The binder covers a mixed surface of helices, strands and loops on a ribosomal protein S18 acetylase RimI-like enzyme from Propionibacteriales, where aromatic side chains lie among acidic and basic ones. The binder is a helical miniprotein of 94 residues. All structures and binding changes described here come from a model's predictions, and none has been measured.

Target sequence: MTPEPTRPSEPSVRPATLDDVEFLSQTVYATYLQDEPTMTPAEKDSWLDGYRSGTRDQALGLVENSTTYVICVGEERAGRLRVVRTPERVFLGGIQIHPAFQNRGIGTAVITTLLDEASGKGVAVELQVNKDNGNAERLYVRLGFRRNGELGEDYLMTTG

Starting binder, the first lead: MTTFERNAEEQLEELEEFIKKIEEKLKEVKESEEDYEKKIKALEKAEENSERLEEFLEVSQEEGEVYALKNESYLLGLMRKVIVSKALLRRLFG

Computed backbone of the complex, before any changes:
């Protein structure tokens, strides 16, 4: 039997541990702060310290209803996912794909798995997307989200 | 109060303190018309961002921890604006 050509591994998620805190913080930094021209490196690091603390608390199980996950492709860490779950709803609190892994459909696959989970429980998924991020909004519409309000510069979107 | 809310409150307090110091400094600075306008616009924006973050934290305290957790994207955006305002004011007035 001839082996098939190698394909990228399907992404998976696992709860974050303390060993993941720096990776997760750097993934958020790369997505959110890396290109901010006004802040010095020290100011950016100060911001990251707060984020590290919050991520550490979730890895230790100290934050009820909210779980931070590492998105993995094979054995490599490829991104961050944060999900807030209540009995009534699932909130996609954040998803960031590390730049080295972007444009491979990883975000779509991860969100689709979350949608399948929520559908199995009979609850909607909600998220926020910046009004300037039309590409992300179009993706969410294709996945079955629709706008259901606004908060500041963000649209609120839901599958319900 | 979530860790992100606690961090946001700390950033708000730091910006409020810095605004006070800058307002005192403004009385002593001799400025060109262009530099003065830029500095005043930066201060007004910092006050606006401060007010928005304060309002969010007040609502979050009333609504409970799940509110801040589900609205994390908005909170992170407000925190970023507050931090950027502080950095900009430091460069213009520091």
């Amino acid at each position: 039997m001839t082996p098939e050509p190698t394909r990228p591994s399907e992404p998976s998620v696992r709860p974050a541990t303390l060993d993941d805190v720096e990776f997760l913080s750097q993934t958020v930094y790369a997505t959110y702060l890396q290109d901010e021209p006004t802040m010095t490196p020290a100011e950016k690091d100060s911001w990251l310290d707060g984020y590290r603390s919050g991520t550490r608390d979730q890895a230790l199980g100290l934050v009820e209803n909210s779980t931070t996950y590492v998105i993995c492709v094979g054995e490599e860490r490829a991104g961050r996912l944060r999900v807030v779950r209540t009995p009534e709803r699932v909130f996609l609190g954040g998803i960031q794909i590390h730049p080295a892994f972007q444009n491979r459909g990883i975000g779509t696959a991860v969100i689709t798995t979350l949608l399948d989970e929520a559908s199995g429980k009979g609850v909607a998924v909600e998220l926020q997307v910046n009004k300037d991020n039309g590409n992300a909004e179009r993706l969410y519409v294709r996945l079955g989200f629709r706008r259901n309000g606004e908060l500041g510069e963000d649209y609120l979107m839901t599958t319900g | 109060m979530t860790t992100f809310e606690r961090n946001a409150e700390e950033q708000l307090e730091e910006l409020e303190e810095f605004i006070k110091k800058i307002e005192e400094k403004l009385k002593e600075v001799k400025e060109s018309e262009e530099d003065y306008e830029k500095k005043i616009k930066a201060l007004e924006k910092a006050e606006e961002n401060s007010e928005r973050l304060e309002e969010f934290l007040e609502v979050s305290q009333e609504e409970g921890e799940v509110y801040a957790l589900k609205n994390e994207s908005y909170l992170l955006g407000l925190m970023r604006k507050v931090i950027v305002s502080k950095a900009l004011l430091r460069r213009l007035f520091g």

## Trial 1: Asn71

Changing asparagine 71 to serine, in the binder's third helix, leaves predicted binding about the same. The side chain becomes shorter and stays polar, but the model cannot place either version reliably on the target, so there are no contacts to compare.

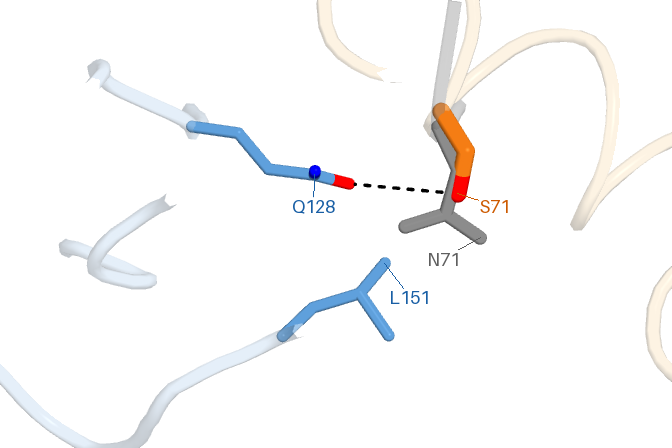
Asparagine 71 to serine, with the old side chain in gray, the new one in orange, and target Gln128 and Leu151 in blue. Dashes in these pictures mark polar contacts in a single prediction; the discussion ignores those that don't recur across predictions.

## Trial 2: Glu72

Glutamate 72 to glutamine makes the design no more or less likely to bind, by the model. Removing this negative charge from helix 3 leaves the binder's placement unresolved.

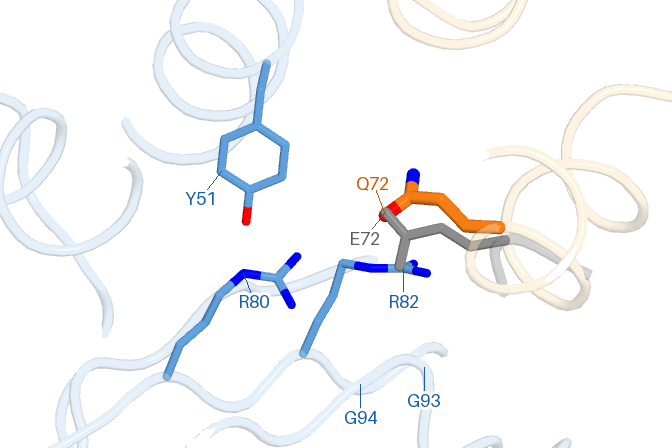
Glutamate 72 to glutamine, with target Tyr51, Arg80, Arg82, Gly93 and Gly94.

## Trial 3: Tyr74 and Gly77

With tyrosine 74 to glycine and glycine 77 to valine, the design is predicted to bind more weakly. Helix 3 loses an aromatic ring at one position and gains a branched side chain a turn later. Either could be responsible, and there are no reliable contacts to settle the matter.

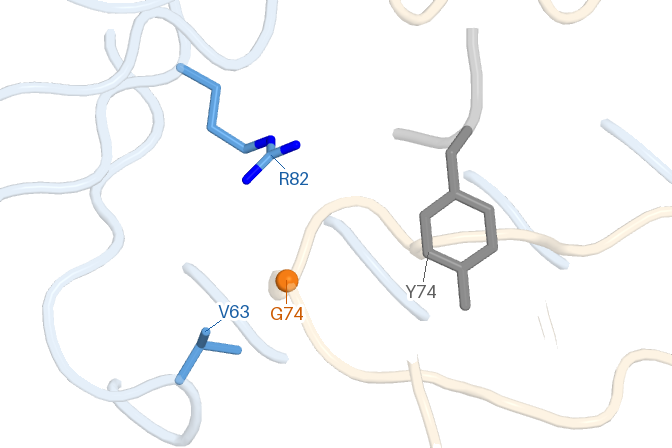
Tyrosine 74 to glycine, with the old binder laid onto the new pose beside target Val63 and Arg82.

## Trial 4: Leu69

Leucine 69 to glutamine has little effect on predicted binding. A polar amide replaces a hydrophobic group on helix 3, and the model still finds no dependable arrangement for the complex.

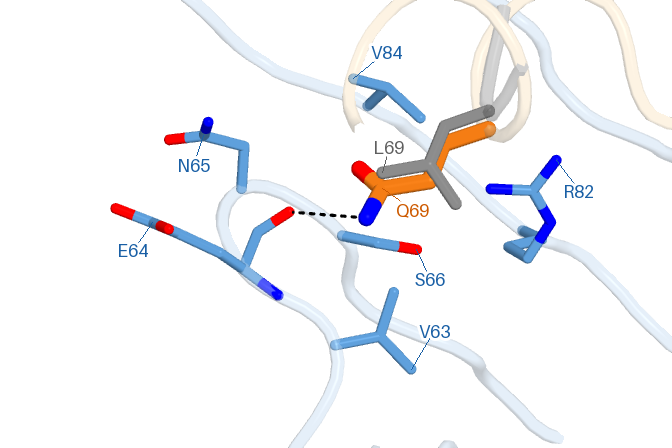
Leucine 69 to glutamine, with target Val63, Ser66, Arg82 and Val84.

## Trial 5: Leu76 and Arg90

Combining leucine 76 to arginine with arginine 90 to phenylalanine leaves the design about as likely to bind, by the model. Helix 3 can now be placed: Arg76 lies against target Trp47 and Tyr51, while Phe90 finds no lasting partner. Arginine often stacks on aromatic rings, but this pair of substitutions brings no net gain and is not kept.

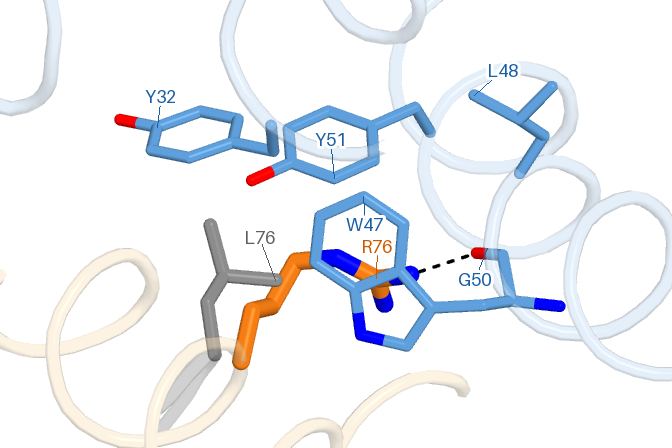
Leucine 76 to arginine, with target Tyr32, Trp47 and Tyr51.

## Trial 6: Ser73

Predicted binding holds level when serine 73 is changed to asparagine. The larger side chain offers more hydrogen-bonding groups on helix 3, yet the binder's position stays uncertain.

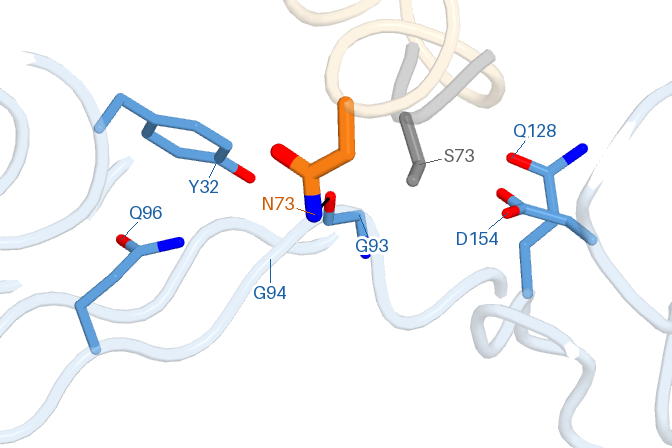
Serine 73 to asparagine, with target Tyr32, Gly93, Gly94 and Gln96.

## Trial 7: Phe4 and Lys70

Phenylalanine 4 to methionine and lysine 70 to leucine together make no clear difference to predicted binding. Helix 1 loses a ring and helix 3 a positive charge, with no trustworthy contacts before or after.

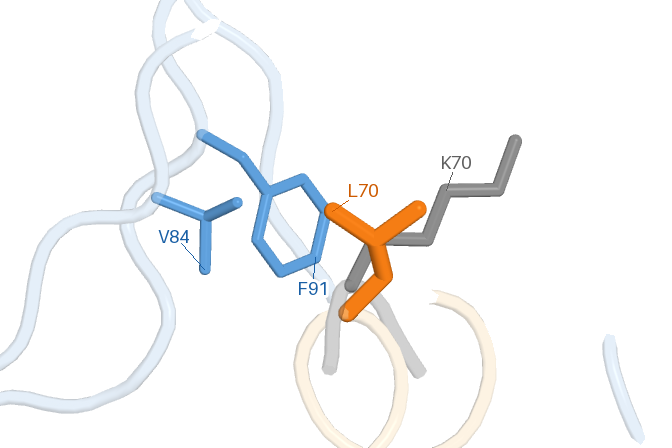
Lysine 70 to leucine, with target Val84 and Phe91.

## Trial 8: Arg91

With arginine 91 to asparagine, near the end of helix 3, the design is predicted to bind about as well as before. Its placement is again uncertain, and the starting design remains the current lead.

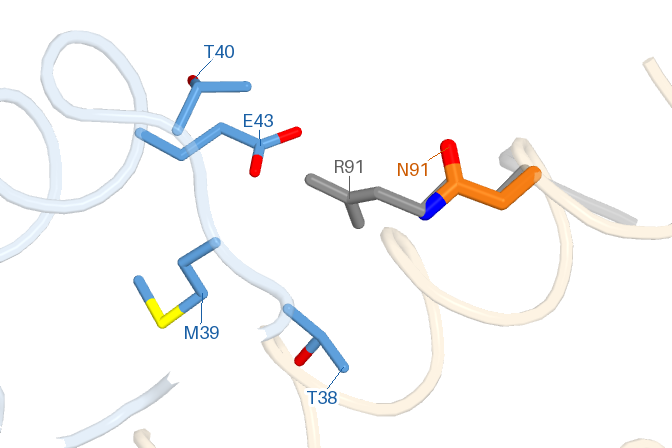
Arginine 91 to asparagine, with target Thr38, Met39, Thr40 and Glu43.

## Trial 9: Gly77 and Arg80

Glycine 77 to arginine, together with arginine 80 to lysine, makes the design more likely to bind, by the model. The previously unplaced binder now takes a defined position. Its Arg77 rests against target Tyr32 and forms a salt bridge, a pairing of opposite charges, with target Asp154. Its Lys80 makes a salt bridge with target Glu36, touches Tyr32 and donates a hydrogen bond to that tyrosine's backbone.

Two positive side chains a turn apart thus meet two acids, which plausibly anchors helix 3. Neither substitution is tested alone, so the credit belongs to the pair. This variant becomes the current lead.

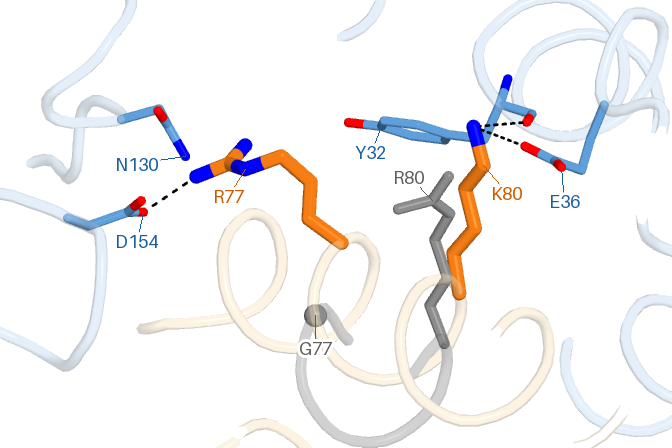
Glycine 77 to arginine and arginine 80 to lysine, with target Tyr32, Glu36, Asn130 and Asp154.

## Trial 10: Tyr67 and Leu69

Tyrosine 67 to glutamine and leucine 69 to arginine leave the design far less likely to bind, by the model. In the current lead, Tyr67 only grazes target Leu151, while Leu69 lies against target Arg82. The variant can no longer be placed reliably.

Repulsion between the new Arg69 and target Arg82 is a reasonable suspect, though the loss of Tyr67 may also matter. Neutral glutamine at 69 changed little in trial 4, but that design had no settled interface to lose.

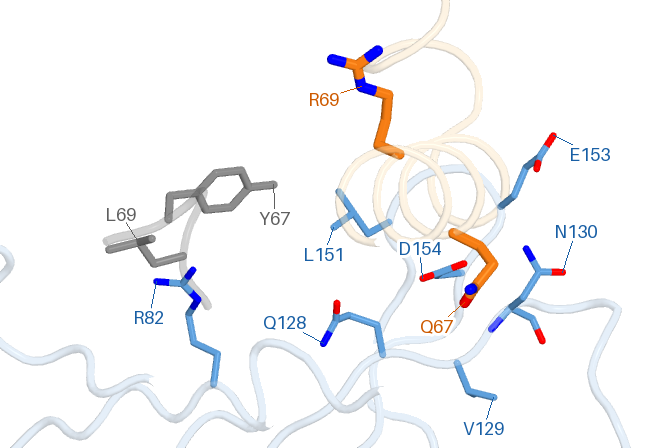
Tyrosine 67 to glutamine and leucine 69 to arginine, laid onto the earlier design's pose, with target Arg82, Leu151 and Asp154.

## Trial 11: Arg91

Arginine 91 to serine leaves predicted binding essentially unchanged. Neither side chain holds a steady contact with the target in this comparison. Elsewhere, binder Thr3, Phe4 and Glu65 come to touch target Ser53, Tyr51 and Val63, respectively, so extra contacts need not mean a better prediction. The current lead keeps its arginine.

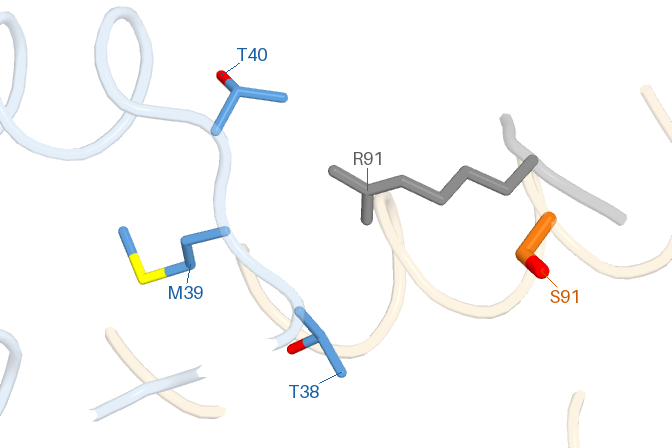
Arginine 91 to serine, with target Thr38, Met39 and Thr40.

## Trial 12: Ile83

With isoleucine 83 to alanine, the design is predicted to bind more tightly. Ile83, on helix 3, touches target Met39 and Trp47, whereas alanine reaches only Met39. On helix 1, binder Thr3 gains contacts with target Ser53 and Gly54 and a hydrogen bond to Asp57, while binder Phe56 loses touch with target Leu151.

The smaller side chain may let the binder settle differently, bringing helix 1 closer to the target. Ala83 joins the current lead.

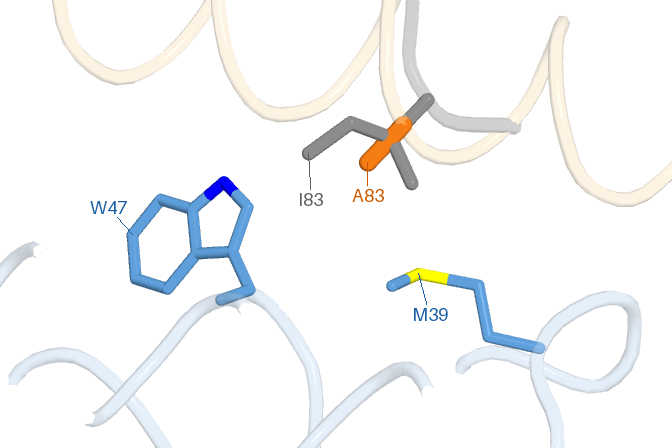
Isoleucine 83 to alanine, with target Met39 and Trp47.

## Trial 13: Met79 and Ala87

Methionine 79 to asparagine plus alanine 87 to aspartate gives a design predicted to bind far more weakly. Binder position 79 just brushes target Trp47 in both versions. Ala87 fits against target Thr38 and Met39. Aspartate keeps Met39 and hydrogen-bonds to the backbone of target Thr40, but loses Thr38 and puts its negative charge beside target Glu43.

Other contacts vanish too: binder Leu69 with target Arg82, binder Val84 with target Thr38, and a backbone hydrogen bond between binder Glu72 and target Gly93. Added bulk and repulsion at 87 could be shifting helix 3, although Asn79 may contribute. Neither substitution is kept.

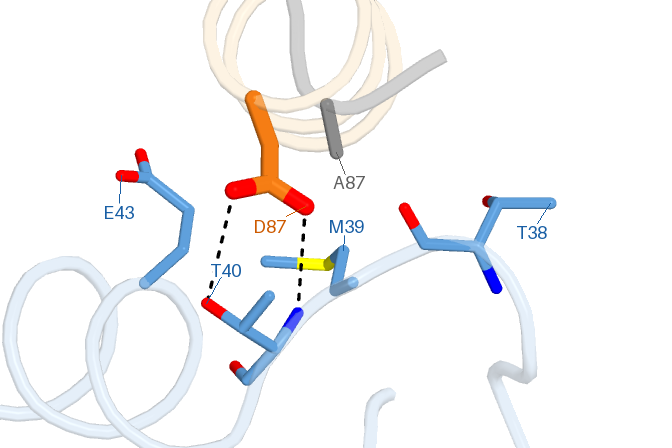
Alanine 87 to aspartate, with target Thr38, Met39, Thr40 and Glu43.

## Trial 14: Ala87

Alanine 87 to valine makes binding far less likely, by the model. The fit against target Thr38 and Met39 gives way to an uncertain placement of the whole binder. Valine is uncharged, so charge repulsion cannot explain this. A shortage of room would fit both this result and the one with aspartate. The current lead retains alanine.

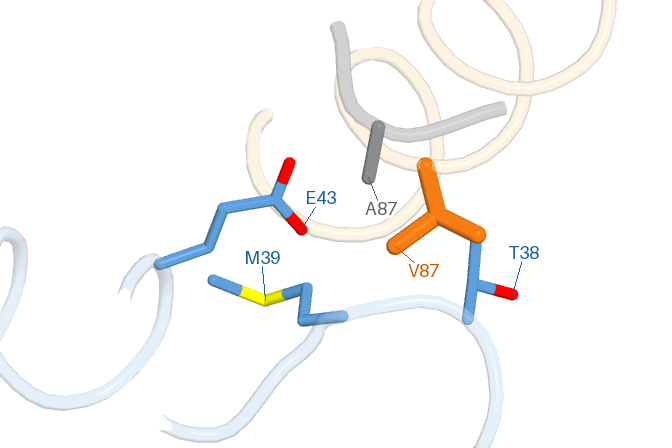
Alanine 87 to valine, laid onto the earlier design's pose, with target Thr38, Met39 and Glu43.

## Trial 15: Ile22

Isoleucine 22 to alanine, in helix 1, yields a design predicted to bind more tightly. Neither residue makes a lasting contact with the target, though binder Lys80 now also touches target Trp47. The contacts do not readily explain the gain; a small rearrangement of the binder's helices is one possibility. The substitution is kept.

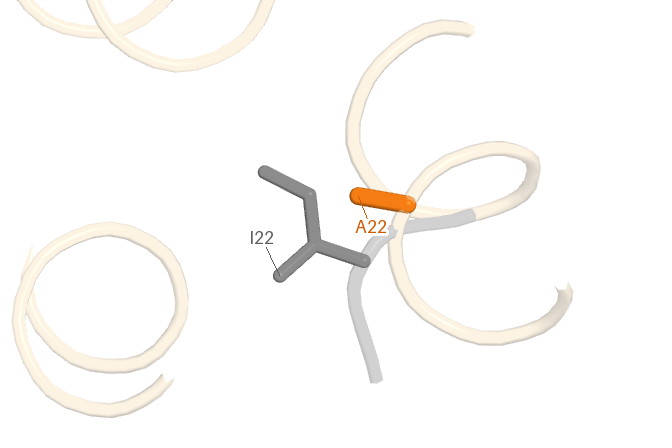
Isoleucine 22 to alanine, with no target residue near enough to be drawn.

## What this target wants

The best design overall carries isoleucine 22 to alanine, glycine 77 to arginine, arginine 80 to lysine and isoleucine 83 to alanine. By the model, it is far more likely to bind than the starting design, and its interface is confidently predicted.

Final binder: MTTFERNAEEQLEELEEFIKKAEEKLKEVKESEEDYEKKIKALEKAEENSERLEEFLEVSQEEGEVYALKNESYLLRLMKKVAVSKALLRRLFG

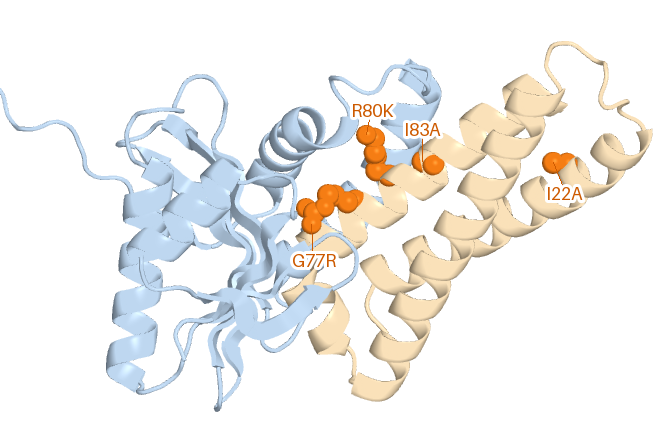
The final complex, with the target in pale blue, the binder in pale orange, and side chains that differ from the start as orange spheres.

The predictions favor an interface carried by binder helix 3, with long, positive side chains at 77 and 80 reaching target Asp154 and Glu36. In the final model, binder Lys81 and Arg52 (on helix 2) also pair with target Glu153, and binder Glu72 with target Arg80 and Arg82. Binder Leu76 sits among target Tyr32, Trp47 and Tyr51, while binder Thr3, Phe4 and Asn7 meet the target helix spanning Gly50 to Asp57. The worth of these supporting contacts is less certain, since substitutions in a binder with no settled placement say little about them.

Near target Met39, the predictions favor small side chains, with alanine at binder positions 83 and 87. Alanine is also preferred to isoleucine at 22, away from the interface. Position 91 appears tolerant, although its arginine pairs with target Glu43 in the final model. The predictions argue against extra bulk at 87 and, more tentatively because the evidence comes from paired substitutions, against an acid at 87 beside target Glu43 or a positive charge at 69 near target Arg82.